A protein surface that mixes charged side chains with aromatic and aliphatic ones poses a chemical problem: a binder must cover the nonpolar groups while compensating the polar ones for the water they lose. The site considered here is such a surface, a largely helical patch on a glyoxalase from Saprospirales.

The target sequence, possibly a single domain, is: MSDSRTPQLLHLRPPVPVVLSDGMSEAERFQNTTLRPILKFQNDLLVAVFRQYIRQHKNVFASLSRAKKEAYIDHALRQDIPFRNGLIGTIVGHFTTEEYGRYLEQENELRRRIVDLLARRLKDQILNTGY

The starting design is a 93-residue minibinder: EEEYEGLSEEEIEERLAKISEKEAKAAKEGNIDEFYKLAKRYAKLSEQLGLDDIEIYFLLKLLNLNDRGEIDLSKIDLEEAMRRFRREMEEEQ

Backbone model:
């Protein structure tokens, strides 16, 4: 067995409604079958981590308009590289070793997709649930 | 997006990281004019990643530097710093 974690890792992942098509790129397929389920599983941790980031930065987030809160999330995830890399690690840490190999084949594109999904999820979870 | 023709998003982020290191050094050394010059360069390049809210950019930059101990926000007039940054960004337009 090359990865003893595989059964448990796959068991943790919630169902995600996705549409797969023959024209879908390999990166898009990986996003839909692997990234989205892991992000959904990690949701509460991701929100908790982002709330701590806000507190660490003097809680100025709460006073921002909605448009500025959205910009804040985008800038935090793209401008603060150590913060972004920590969040990526919470997603990559849930890959099987086979999935990690597939990730490395398209690492630059899949990293961008992880960041885009994180931004969308945090905006939805932080702004639409009454932060 | 003319200059991004030879640059992927990852390459842009690499360049931004290098600028950020120089910004932190300038801030720590009290080299104020160099700091604003670098902050402007960072902001202009980051627009290619869709990061075009210069006020949020600069606010987070200062908050991050303060969190790392590179500056002390309690000793900085934040509103004046924000006003100076806006002026610097306008001078290239």
């Amino acid at each position: 067995m090359s990865d003893s974690r595989t059964p448990q890792l796959l068991h943790l992942r919630p169902p995600v409604p996705v549409v797969l098509s023959d024209g879908m790129s390999e990166a898009e397929r990986f996003q839909n079958t692997t990234l989205r389920p892991i992000l959904k599983f990690q949701n509460d941790l991701l929100v908790a981590v982002f709330r701590q980031y806000i507190r660490q930065h003097k809680n100025v987030f709460a006073s921002l308009s909605r448009a500025k809160k959205e910009a804040y999330i985008d800038h935090a995830l793209r401008q603060d590289i150590p913060f972004r890399n920590g969040l990526i690690g919470t997603i990559v840490g849930h890959f099987t070793t086979e999935e990690y190999g597939r990730y490395l084949e398209q690492e630059n594109e899949l990293r961008r997709r992880i960041v885009d999904l994180l931004a969308r999820r945090l905006k939805d979870q932080i702004l639409n649930t009454g932060y | 997006e003319e200059e991004y023709e030879g640059l992927s998003e990852e390459e842009i982020e690499e360049r931004l990281a290098k600028i950020s290191e120089k910004e932190a050094k300038a801030a720590k050394e009290g080299n104020i004019d160099e700091f604003y010059k670098l902050a402007k360069r960072y902001a202009k390049l980051s627009e290619q990643l869709g990061l075009d809210d210069i006020e949020i950019y600069f606010l987070l930059k200062l908050l991050n530097l303060n969190d790392r101990g590179e500056i002390d926000l309690s000793k900085i007039d934040l509103e004046e710093a924000m006003r100076r940054f806006r002026r610097e960004m306008e001078e290239e337009q």

All structures and binding outcomes described here are computed rather than measured. In the starting model, the binder's third helix and the loop before it lie against the target's Tyr72, His75 and Gln79, while glutamates on its first helix meet target arginines. Each variant is made from the working design, the best one so far, and compared with it.

One would expect the Y57S variant to bind more tightly than the starting design. On the third helix, Tyr57 rests against the target's Gln79 and forms a backbone hydrogen bond with it. Serine keeps that bond and adds another, while the binder's Asp53 gains contact with target His75. The smaller residue may let the surfaces settle closer, and it enters the working design.

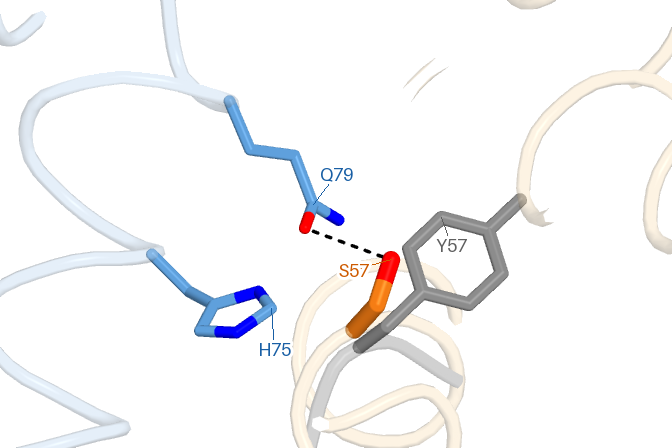
Y57S beside target His75 and Gln79, with the old side chain gray, the new one orange and target residues blue. In every panel, a dashed line is a polar contact in that particular model; a bond that most other predictions lack is treated as absent in the text.

With L59W and N64E present, the binder's hold is predicted to loosen greatly. Beforehand, Leu59 grazes target Val60 and Asn64 hydrogen-bonds to target His57. The variant cannot be placed reliably, so neither third-helix swap can be singled out.

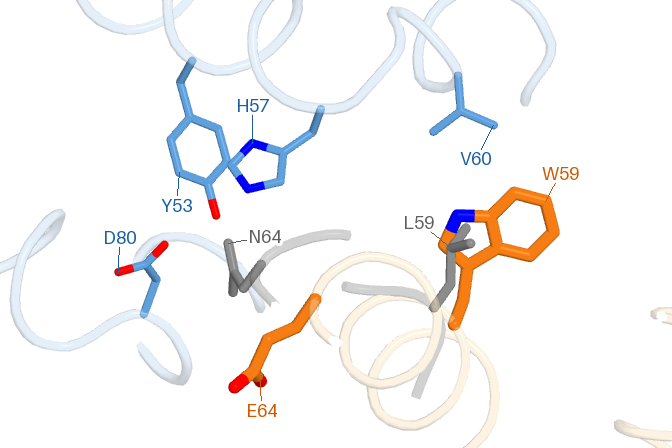
L59W and N64E with target Tyr53, His57, Val60 and Asp80.

If the binder takes on L59F and L60F, its modelled engagement is severely impaired. Phe59 reaches target His57, Val60 and Tyr72, and Phe60 trades target Ala76 for Tyr53. However, the binder shifts and its Glu13 loses a salt bridge to target Arg84, suggesting that the two rings fit only at a cost elsewhere.

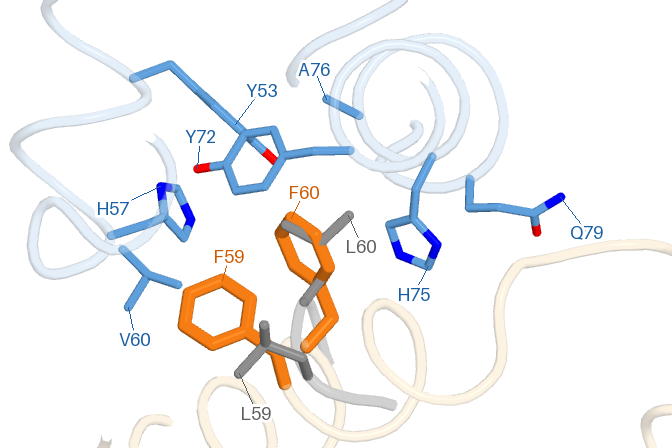
L59F and L60F among target Tyr53, His57, Val60, Tyr72 and His75.

The D53Q variant is expected to bind far more weakly. The loop residue Asp53 lies against target Lys68, Ala71 and His75, with a salt bridge to the lysine and a backbone hydrogen bond to the histidine. Glutamine, longer and neutral, yields no dependable complex, which suggests that the short acid anchors the loop.

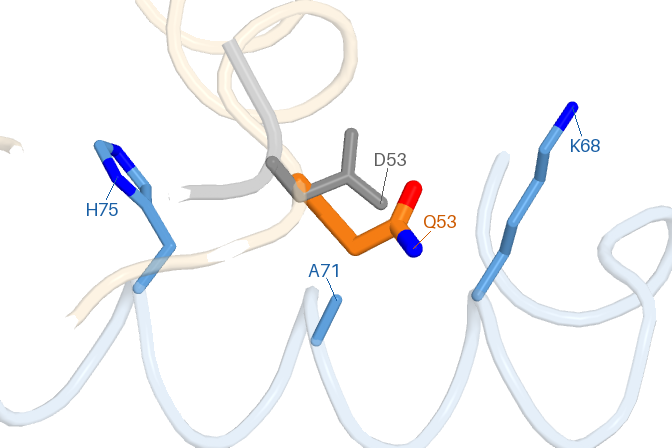
D53Q with target Lys68, Ala71 and His75.

Given L49E and D67T, the predicted hold loosens. On the second helix, Leu49 brushes target Arg78, whereas glutamate finds no lasting partner. On the third, Thr67 gains a hydrogen bond to the backbone of target Gln56 and touches His57 beside it, but these additions do not make the pair favorable.

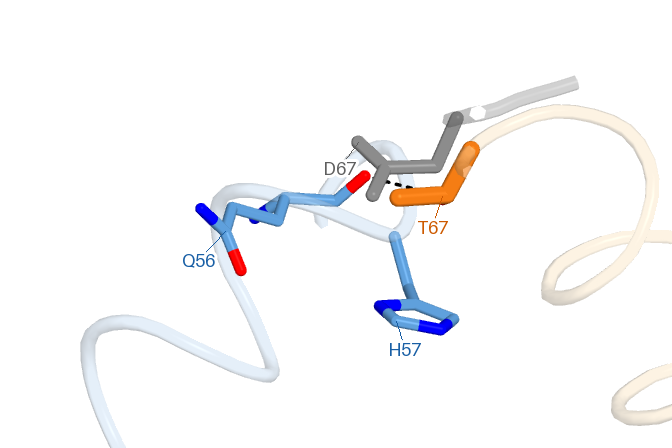
D67T beside target Gln56 and His57.

Introducing K61H and N66Y into the third helix is predicted to impair engagement. Histidine, like lysine, only skims target Gln79, while Tyr66 and the binder's Leu73 come to rest on target Lys58. The contacts do not explain the decline.

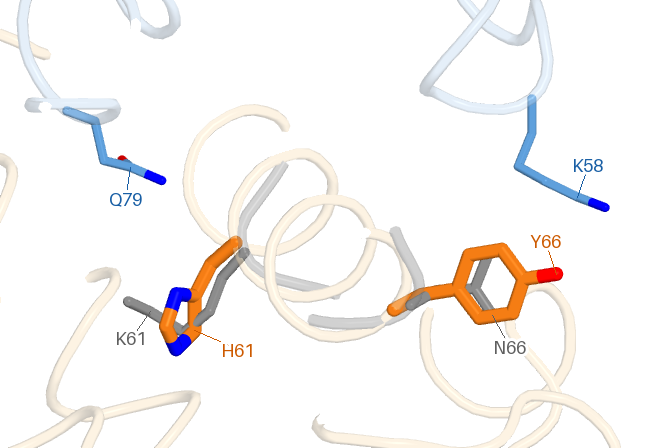
K61H and N66Y with target Lys58 and Gln79.

One would expect the E9D variant to bind about as tightly as the working design. Glu9, on the first helix, makes only glancing contact here with target Arg78 and Arg112, and aspartate still grazes the latter. Little seems to be at stake in the shortening, and Glu9 stays.

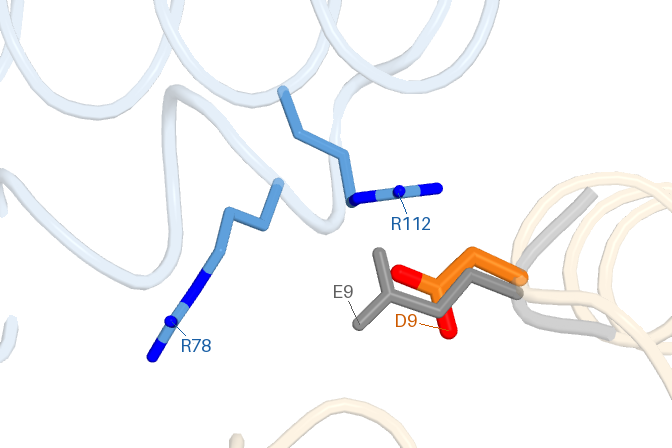
E9D near target Arg78 and Arg112.

Provided L51M and D67E are present, the hold is predicted to tighten. In the loop, Met51 keeps leucine's contacts with target His75 and Arg78 and extends to Gln79. Glu67 packs against target Gln56, which aspartate scarcely reaches. Added length may help at either position, and both swaps are carried forward.

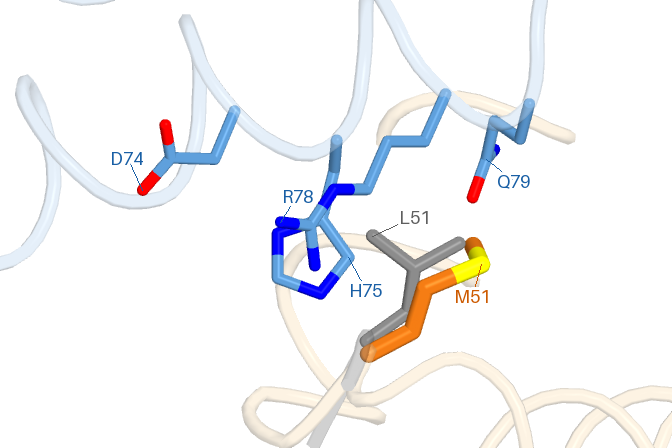
L51M with target Asp74, His75, Arg78 and Gln79.

If the binder takes on E13N and R68K, its computed engagement suffers. Asparagine cannot keep the salt bridge from Glu13 to target Arg84, and lysine drops the faint contact between the binder's Arg68 and target Asp80. The lost charge pair is the likelier cause, though it is not tested alone.

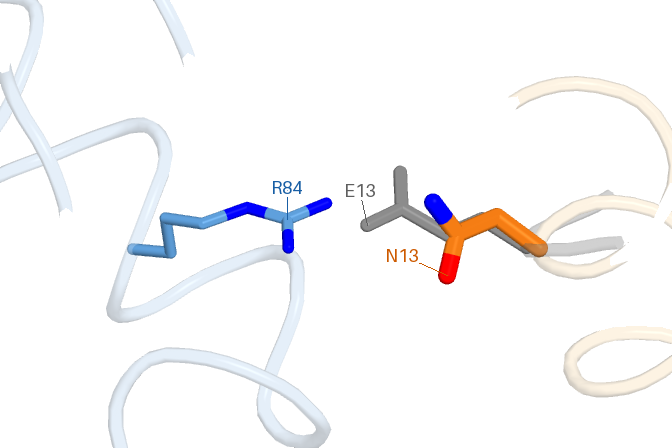
E13N beside target Arg84.

The variant with E10T and L63Q is expected to bind more weakly. Threonine gives up Glu10's salt bridge to target Arg112. Leu63 covers target His57, Lys58 and Val60, and glutamine keeps only the first while hydrogen-bonding to target Tyr72. The binder's neighboring Asn64 also loses its hydrogen bonds, so the new bond appears to be poor compensation.

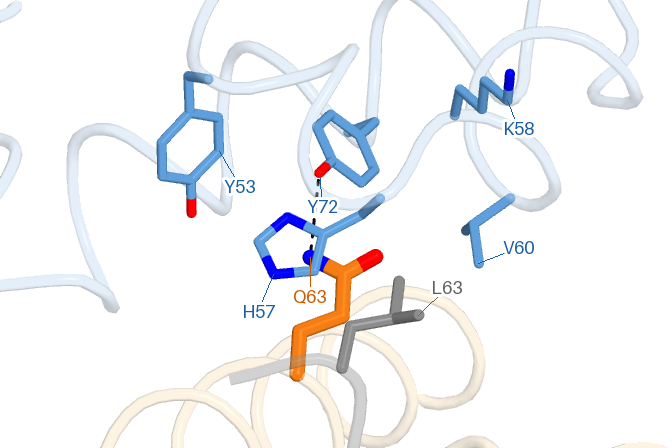
L63Q among target His57, Lys58, Val60 and Tyr72.

With E10K and S57Q in place, the modelled hold slackens. Lys10 reverses the charge that pairs with target Arg112 and makes no stable contact. Gln57 still hydrogen-bonds to target Gln79 and adds packing on His75, so the charge reversal is the more plausible liability.

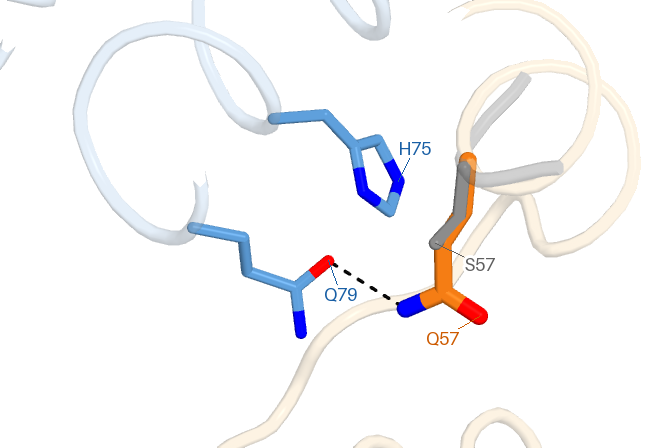
S57Q with target His75 and Gln79.

Taking on M51L and N64I is predicted to enhance engagement. The restored Leu51 lies against target Asp74, His75 and Arg78. Ile64 exchanges asparagine's hydrogen bonds to target His57 and Asp80 for packing on Gln79 and Asp80, and the binder's Glu55 regains a salt bridge to target Lys68. Nonpolar cover may be worth more here than bonds that water can also supply, although the swaps are not separated. Both join the working design.

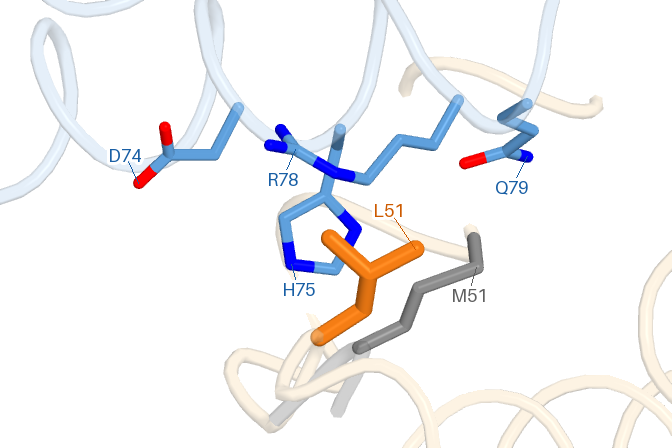
M51L with target Asp74, His75, Arg78 and Gln79.

One would expect far weaker binding from E13R with L59N. Arginine puts a positive charge where Glu13 pairs with target Arg84, and asparagine replaces a leucine at the edge of target Val60. Repulsion is a reasonable guess, but no trustworthy arrangement of the complex emerges to support it.

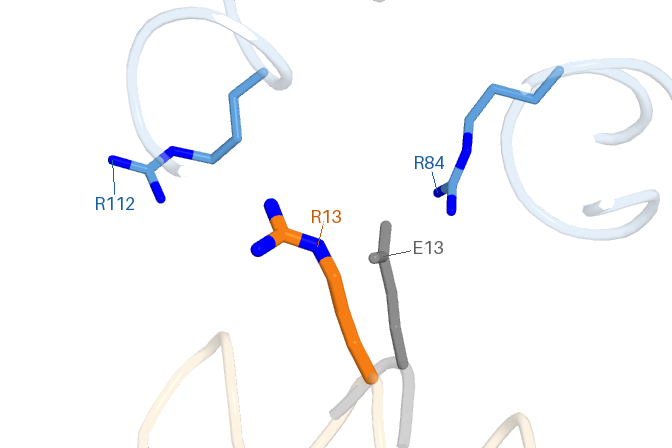
E13R, overlaid on the earlier design's pose, with target Arg84 and Arg112.

When L60M and E67I are present, the predicted hold loosens. Met60 keeps leucine's contacts with target Tyr72, His75 and Ala76 and adds Gln79, while Ile67 rests on target Gln56 where glutamate now meets His57. The cost may lie farther away, since the binder's Glu10 parts from target Asn108 and Arg112.

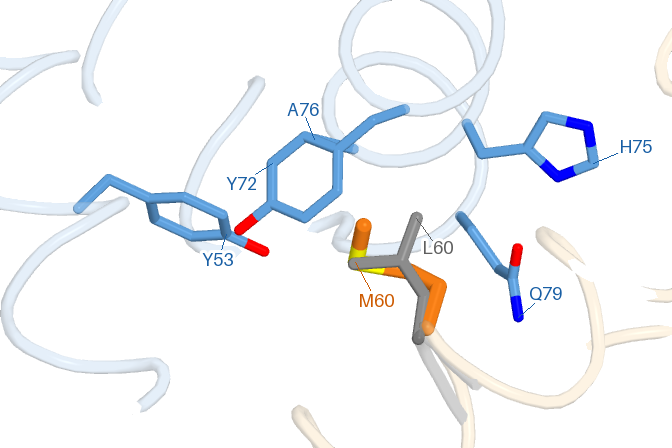
L60M among target Tyr72, His75, Ala76 and Gln79.

If the binder acquires L73R, engagement is expected to be impaired. Leu73, in a loop, leans on target Lys58, whereas arginine hardly reaches it, perhaps because like charges repel. The salt bridge from the binder's Glu10 to target Arg112 also disappears.

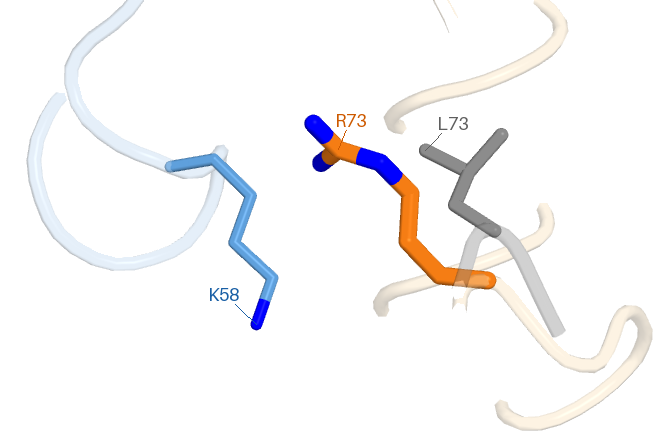
L73R beside target Lys58.

The variant combining K61A and I64Q is predicted to bind much more weakly. Alanine removes a marginal contact with target Gln79, and Gln64 only skims target Gln79 and Asp80, where isoleucine packs. This fits a preference for nonpolar packing at binder position 64, though K61A may contribute.

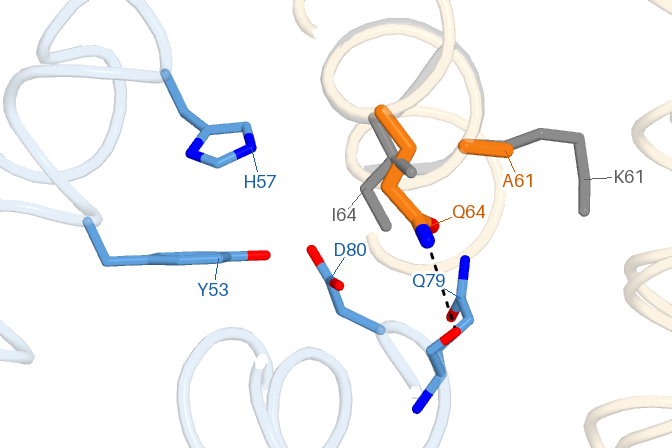
K61A and I64Q with target His57, Gln79 and Asp80.

With I56Q, the computed hold loosens sharply. The third helix's Ile56 nestles among target Leu64, Lys68, Ala71, Tyr72 and His75, and glutamine retains only the leucine. The binder's Asp53 also loses packing on target Lys68 and Ala71. A polar amide seems ill suited to this pocket.

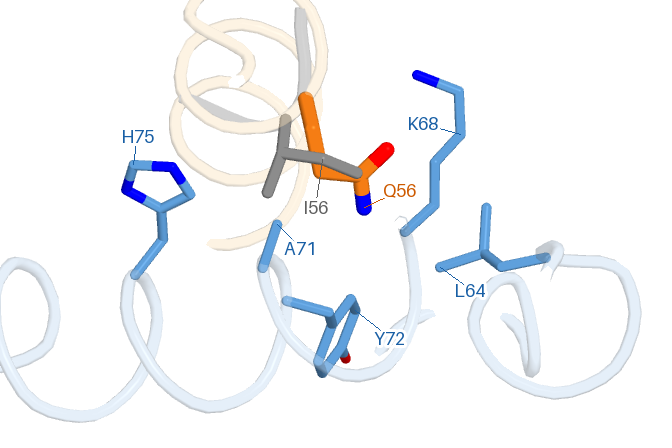
I56Q among target Leu64, Lys68, Ala71, Tyr72 and His75.

The best design overall carries Y57S, N64I and D67E, with position 51 returned to leucine, and is predicted to bind far better than the start. Its sequence is: EEEYEGLSEEEIEERLAKISEKEAKAAKEGNIDEFYKLAKRYAKLSEQLGLDDIEISFLLKLLILNERGEIDLSKIDLEEAMRRFRREMEEEQ

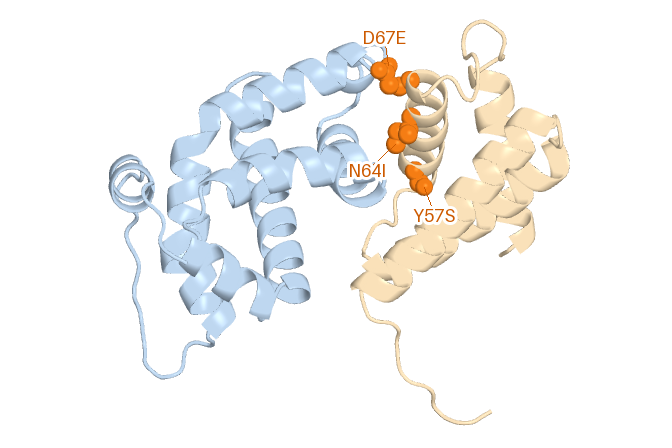
The final complex, with the target pale blue, the binder pale orange and side chains that differ from the start as orange spheres.

The predictions favor a binder with an aliphatic center: Ile56 and Leu60 against target Tyr72 and His75, flanked by the binder's Leu51, Leu63, Ile64 and Leu73. They prefer serine to tyrosine at binder position 57, the only gain traced to a single swap, since Ile64 and Glu67 each arrive with a partner. Around this center they favor acids facing the target's bases, with Asp53 and Glu55 at Lys68, Glu13 at Arg84 and Glu10 at Arg112.

They disfavor glutamine at binder position 53 or 56 and arginine at 73. On the less direct evidence of paired swaps, they also discourage neutralizing or reversing Glu10 and Glu13, crowding positions 59 and 60 with aromatic rings, and making 63 or 64 polar. Extra contacts alone are an unreliable guide to predicted binding, especially when established packing or salt bridges give way elsewhere.